Binder variants against transcription elongation factor GreAB

The target is transcription elongation factor GreAB from Gammaproteobacteria.

Target sequence: MDKLLVLEGILKALALAAQQARNAAQQAHQTATHAENVAENKYDTLGLEAAYLAHGQSLRVVECGLDIEAFQAMKHQPWPADQPIHIGALVCLLGDQNNQRWLFLGPRAGGLKFHVGGREIVLITPSAPLGKALLGCLVNTEITVNINGQHQHHEIIGIY

Starting binder sequence: SRRFEELRRRLDELAHRLARAKAERDYEAMLDTITEIFETLVELVREAVRSGDEELIKQAKRALVKYLAMVHLAINN

Here is the predicted structure of the unmutated complex.
């Protein structure tokens, strides 16, 4: 798997998320201004409900900007065979049902999912239990993490 | 009211801060500033409603529309 294509996939997914947030903010803004210009809402004459929505979407847009900036600043380097996992690693895990999972350990945007070459990749951060457990591990290390009250077993079968 | 006027002056200060943060591409400062703008707008609305003054309520409504539009423009540039 080409790691440069993975980084480009992350940036594309973040750009799409940002555009979706901008669209939602635009609609909330239009709703707030329409309610004031055409008809009064007797339960929310000041448009506060639409204002709360627009505010949340505005924060999401700015957060996506921070995410994009962080991944644009990442330098692409080959991963040495003996180097432990740290921020920037593309990791392949083998789970309890012999299922492969592809994870990118990044500085931000935990939970983002995207596809490269027909494979799904999930962003994780060191703040998540799985990301924290992966830090410092070498290939062929087995880890167990507790997620939502369940113990999950993973074997690290590749680091890129 | 005096508090209402203080909140309006605060909004003007925050608007300049947002413009600066945007120009510098300082997304963390943008997050902080947008949050403060919204909190200040909520306080402005509450002050207007508490006063019962129709003119202050009208001014709070105009401020809400104005500053939401400013935030929207900042995030779309």

All structures and binding effects described here are predicted by computation, and none has been measured at the bench.

Variant 1. Val65→Arg/Ile75→Val changes the binder's third helix, where Val65 rests against target Glu36 and Ile75 against target Ser58 and Val61. The likely effect is that binding gets stronger. Arg65 stays against Glu36, and Val75 adds target Val62 to its predecessor's contacts, although binder Val45 loses touch with target Leu46. A positive side chain may suit the nearby glutamate, or the shorter valine may seat the helix more snugly. Both changes enter the working design.

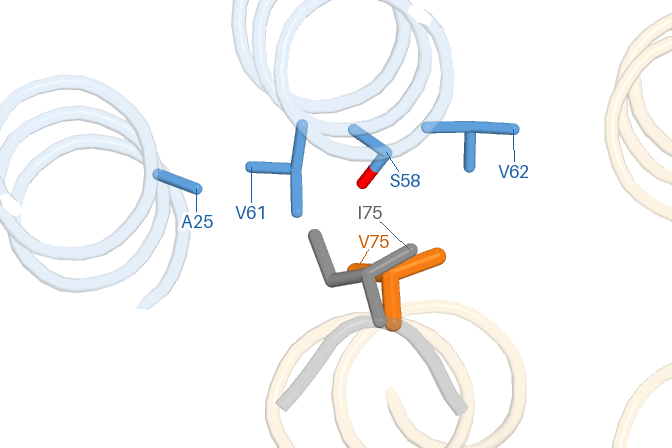
Ile75→Val beside target Ala25, Ser58, Val61 and Val62, with the old side chain in gray, the new one in orange and target residues in blue. Here and below, any dashes link polar atoms that lie close in one sampled model; the text goes by what most predictions agree on, which may be fewer bonds.

Variant 2. Leu64→Ser/Ala69→Ile alters the same helix. Leu64 lies against target Leu48 and Ala51, while Ala69 only grazes target His29. The predicted effect on binding is strongly negative. No reliable bound arrangement emerges, so there are no new contacts to read. Serine may leave a hydrophobic patch uncovered, or isoleucine may crowd His29. Neither change is kept.

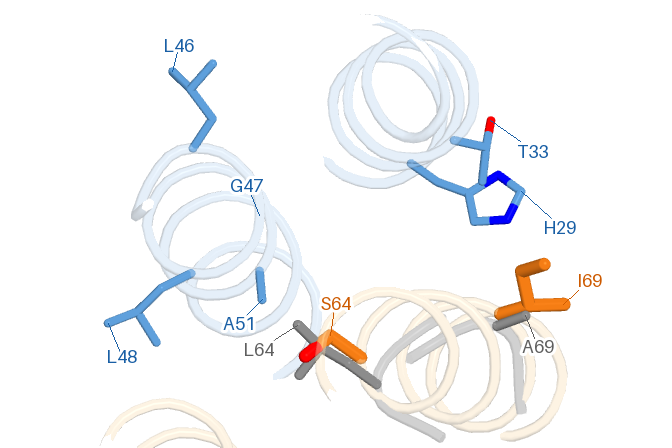
Leu64→Ser/Ala69→Ile with target His29, Thr33, Leu46, Gly47, Leu48 and Ala51.

Variant 3. Val42→Ile/Ile57→Val involves two marginal contacts: Val42, in the binder's second helix, brushes target Tyr52, and Ile57, in the third, brushes target Leu46. With these changes, the predicted affinity stays about where it was. Ile42 meets Tyr52 more fully, Val57 remains peripheral, and binder Leu64 loses its contact with target Leu48. The small gain and loss may cancel. The working design is unchanged.

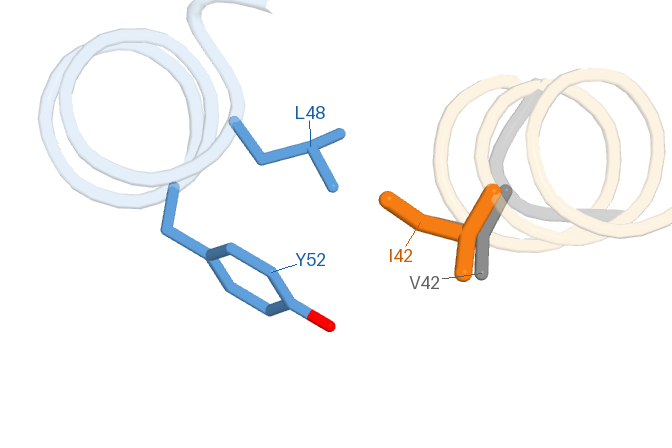
Val42→Ile near target Leu48 and Tyr52.

Variant 4. Tyr27→Leu replaces a second-helix residue that lies across target Val62, Gly65, Leu66 and Glu69. According to the structural model, this change increases binding to the target. Leu27 touches the same residues, so the contacts alone do not explain the gain. A compact aliphatic side chain may fit better between the valine and leucine, over the shallow spot left by the glycine. Leu27 joins the working design.

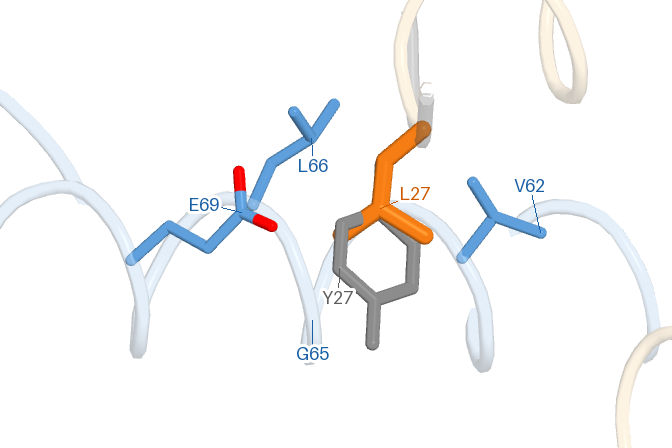
Tyr27→Leu against target Val62, Gly65, Leu66 and Glu69.

Variant 5. Thr35→Val removes a hydroxyl from a second-helix residue in slight contact with target His55 and Leu59. The variant is expected to keep roughly the same affinity. Val35 settles against Leu59, but it is about the size of threonine and probably buries too little extra surface to matter. Thr35 stays.

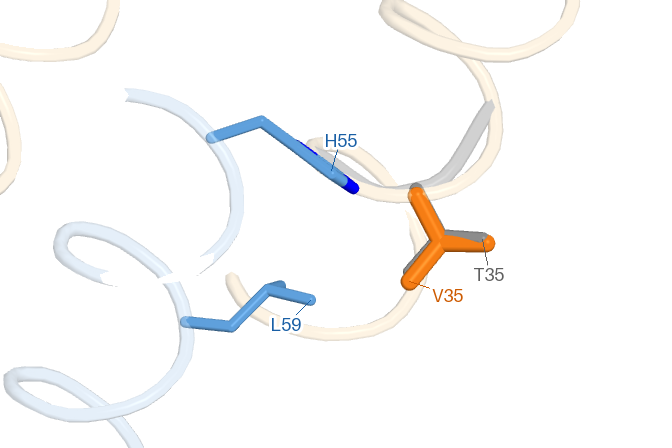
Thr35→Val beside target His55 and Leu59.

Variant 6. Leu31→Phe/Leu64→Tyr puts an aromatic ring on each contacting helix. Leu31, in the second, touches target Leu59 and Val62, and Leu64, in the third, touches target Ala51. The likely effect is that binding gets much weaker. The model cannot place this binder on the target with confidence. One ring or both may be hard to accommodate, though this is the second such result involving Leu64, which casts some suspicion on that position. Both leucines are retained.

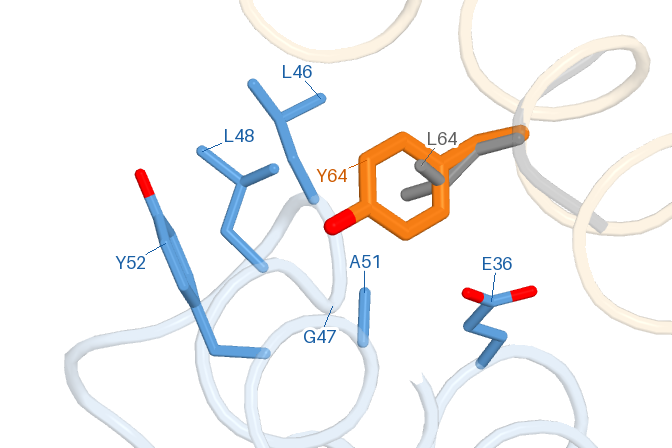
Leu64→Tyr, with the variant laid onto the earlier design's pose, among target Glu36, Leu46, Gly47, Leu48, Ala51 and Tyr52.

Variant 7. Thr35→Arg/Ala69→Gly revisits two light contacts, Thr35 near target His55 and Leu59, and Ala69 near target His29. The computed effect on binding is positive. Arg35 reaches target Glu63 and forms a salt bridge, while Gly69 still only skims His29. The new charge pair is the more plausible cause, though this variant does not separate the changes. Both are carried forward.

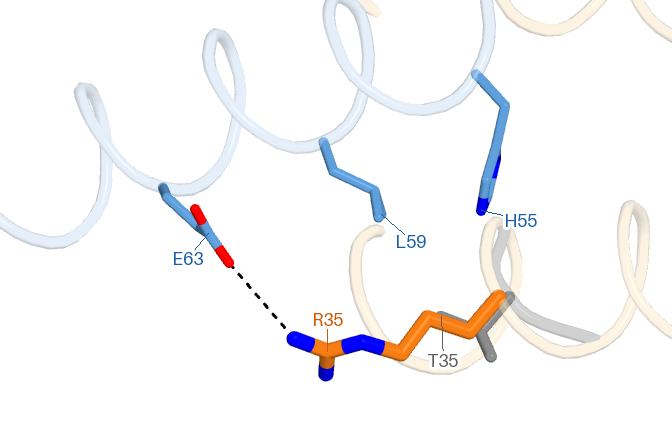
Thr35→Arg with target His55, Leu59 and Glu63.

Variant 8. Leu31→Ala/Val42→Pro changes the second helix, where Leu31 now contacts target Leu59, Val62 and Glu63, and Val42 sits at the edge of target Tyr52. With this pair, the modelled affinity falls sharply. Ala31 hardly reaches Leu59, Val62 and Leu66. Pro42 meets Tyr52 and binder Met30 picks up Val62, but binder Glu28, Phe38 and Lys61 lose target Leu66, Ala51 and Leu46, respectively. Alanine probably leaves a gap, and proline, which cannot donate a backbone hydrogen bond, may distort the helix. Both are discarded.

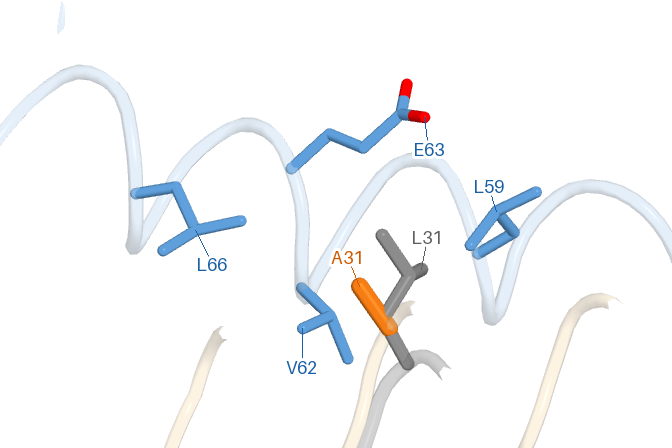
Leu31→Ala facing target Leu59, Val62, Glu63 and Leu66.

Variant 9. Gly69→Ala restores the original methyl group at a position that just skims target His29. According to the structural model, this leaves binding essentially unaffected. Ala69 makes the same faint contact. Because the reversal costs nothing apparent, the gain in variant 7 most likely comes from Arg35. The working design keeps Gly69.

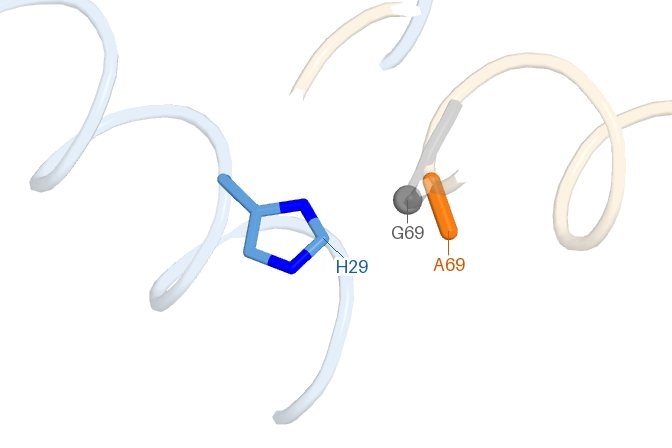
Gly69→Ala next to target His29.

Variant 10. Phe38→Ser/Arg65→Leu changes both contacting helices. Phe38, in the second, spans target Ala51, Tyr52 and His55, while Arg65 now donates a hydrogen bond to the backbone of target Thr33. The variant is predicted to lose affinity. The binder shifts on the target, with Ser38 hydrogen bonding to His55 and Leu65 meeting target Leu48. Binder Leu64 and Leu68 move against Tyr52, Leu31 trades target Leu59 for Leu66, and Lys61 loses target Leu46. A serine hydrogen bond is probably a poor substitute for the ring's broad coverage, though Leu65 may contribute too. Neither change is adopted.

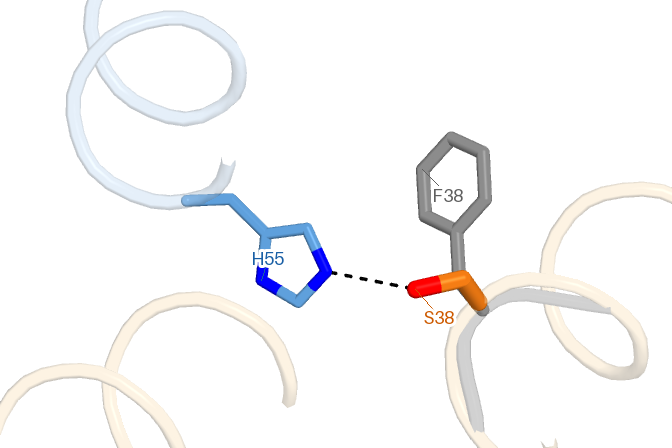
Phe38→Ser near target His55, with the old binder laid onto the new pose.

Variant 11. Lys61→Ala/Val75→Ser trims side chains far apart on the third helix. Lys61 leans on target Leu46, and Val75 nestles among target Ser58, Val61 and Val62. The likely effect is that binding gets far weaker. Ala61 has no consistent partner, and Ser75 only brushes the residues that valine covered. Lysine's long carbon chain and valine's methyl groups both supply nonpolar surface, and losing either could account for the drop. The working design stands.

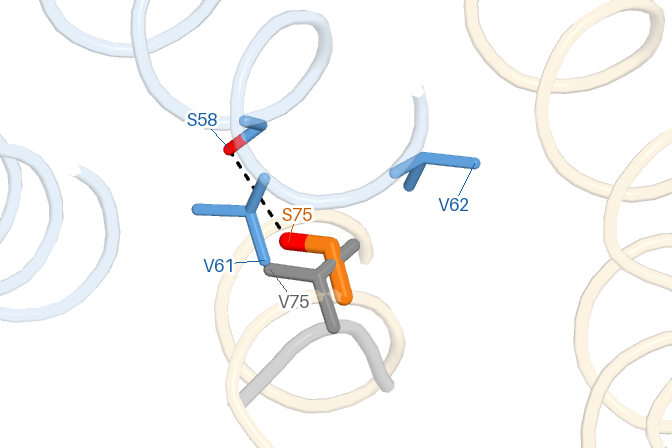
Val75→Ser beside target Ser58, Val61 and Val62.

Variant 12. Arg65→Val/Gly69→Ala returns two third-helix positions to their starting residues. Arg65 hydrogen bonds to the backbone of target Thr33, and Gly69 is at the fringe of target His29. The predicted effect on binding is about neutral. Val65 lies against Thr33 and Glu36, apparently making up for the lost hydrogen bond, and Ala69 remains marginal. Since Gly69→Ala alone is also neutral, arginine seems dispensable here, which points to Val75 as the likelier source of the gain in variant 1. Arg65 and Gly69 remain.

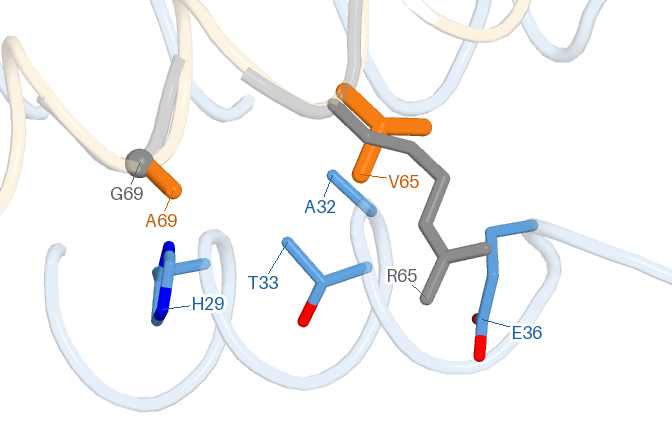
Arg65→Val/Gly69→Ala with target His29, Ala32, Thr33 and Glu36.

Variant 13. Arg35→Trp/Asn76→Asp replaces two polar contacts. Arg35 pairs with target Glu63, while Asn76, at the end of the third helix, rests on target Arg22 and hydrogen bonds to its backbone. With these changes, the computed affinity falls steeply. Trp35 covers target His55 and Leu59 but cannot form the salt bridge, and Asp76 scarcely contacts Arg22 despite the opposite charge. Binder Leu31 also loses Glu63, while Arg65 lies closer against target Thr33. Giving up both polar contacts, with no evident compensation, may explain the loss. Both changes are dropped.

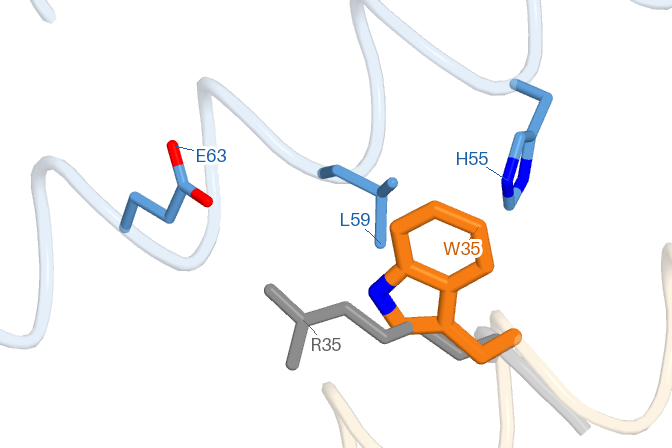
Arg35→Trp among target His55, Leu59 and Glu63.

Variant 14. Leu64→Asn/Leu68→Trp changes two leucines, a turn apart on the third helix, that flank target Ala51. According to the structural model, the pair greatly decreases binding. Asn64 hydrogen bonds to target Glu36, and Trp68 extends to target Ala28, His29 and Ala54, so both leave Ala51. Binder Arg35 gains target Leu59, while Lys61 loses target Leu46. The new contacts apparently cannot replace a close hydrophobic fit around the small alanine. The leucines stay.

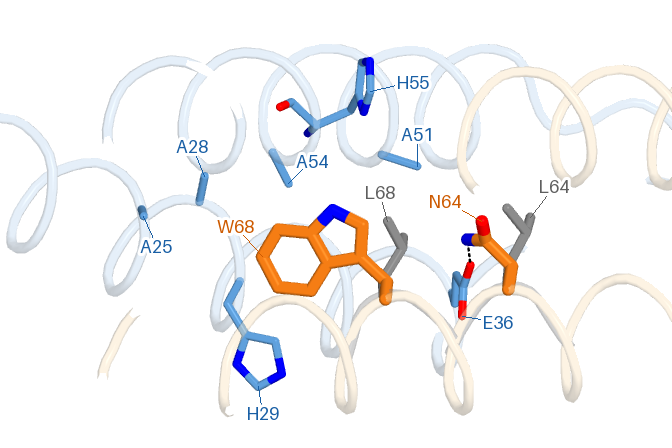
Leu64→Asn/Leu68→Trp with target Ala25, Ala28, His29, Glu36, Ala51, Ala54 and His55.

Variant 15. Leu31→Tyr/Asn76→Met replaces the leucine against target Leu59, Val62 and Glu63, and the asparagine bonded to the backbone of target Arg22. The variant is predicted to gain affinity. Tyr31 preserves the leucine's contacts and adds a hydrogen bond to Glu63, while binder Arg35 loses its salt bridge to that residue. Met76 lies along Arg22 without a hydrogen bond. Tyrosine may help by combining nonpolar coverage with a polar tip, and methionine may suit arginine's carbon chain, but their shares are unresolved. A ring evidently fits at position 31, adding to the suspicion of Tyr64 in variant 6. Both changes enter the working design.

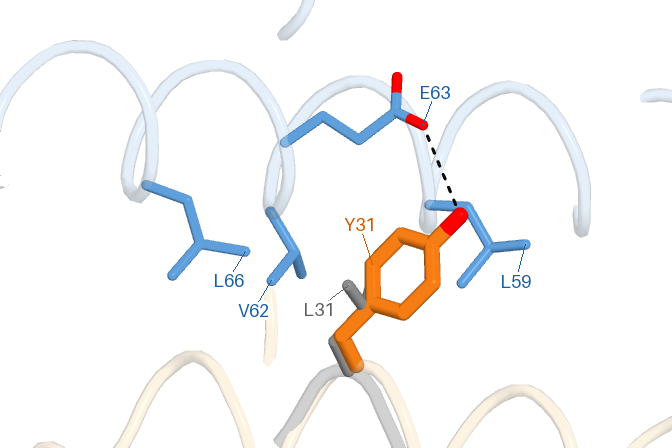
Leu31→Tyr against target Leu59, Val62, Glu63 and Leu66.

Variant 16. Glu28→Met/Met76→Trp changes Glu28, in the second helix against target Leu66, and Met76, against target Arg22. The likely effect is that binding gets weaker. Both new residues keep the same partners, but at the far end of the interface binder Val45 loses target Leu46 and Leu48, and Lys61 loses Leu46. The local contacts do not explain this, though the added bulk may tilt the binder slightly. Neither change is kept.

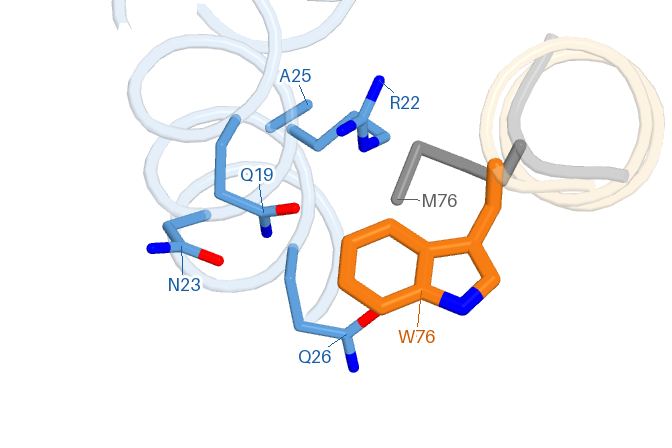
Met76→Trp near target Gln19, Arg22, Asn23, Ala25 and Gln26.

The best design is variant 15, which carries Tyr27→Leu/Leu31→Tyr/Thr35→Arg/Val65→Arg/Ala69→Gly/Ile75→Val/Asn76→Met. It is predicted to bind far better than the starting binder, with a confidently modelled interface.

Final binder sequence: SRRFEELRRRLDELAHRLARAKAERDLEAMYDTIREIFETLVELVREAVRSGDEELIKQAKRALRKYLGMVHLAVMN

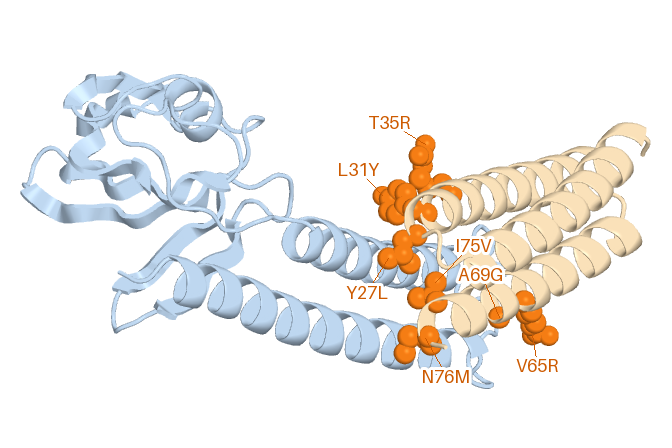
The whole final complex, with the target in pale blue, the binder in pale orange and the side chains that differ from the start as orange spheres.

The predictions favor a largely hydrophobic face built from the binder's second and third helices. On the second, they favor leucine over tyrosine at position 27, against target Val62, Gly65 and Leu66, and a large side chain at 31 to cover target Leu59 and Val62. Target Glu63 appears to reward a polar partner, either Arg35 or the hydroxyl of Tyr31. In the final model Tyr31 fills that role, and Arg35 joins Ile34 against target Leu59. Phe38 spans target Ala51, Tyr52 and His55, and Val45 covers target Leu46 and Leu48.

On the third helix, the predictions favor the long chain of Lys61 against target Leu46, leucines at 64 and 68 around target Ala51, a compact nonpolar residue at 75 beside target Val61 and Val62, and methionine at 76 along target Arg22. Binder His72, never varied, hydrogen bonds to target Gln26. Position 65 accepts arginine or valine, and 69 accepts glycine or alanine.

The predictions disfavor replacing Leu64, shrinking the side chains at 31, 38, 61 or 75 to alanine or serine, putting proline within the second helix, and placing tryptophan at 35, 68 or 76. Each of these warnings rests on paired changes, so none is established individually. Across them, an added hydrogen bond or a larger ring does not appear to compensate for disturbing a close hydrophobic fit.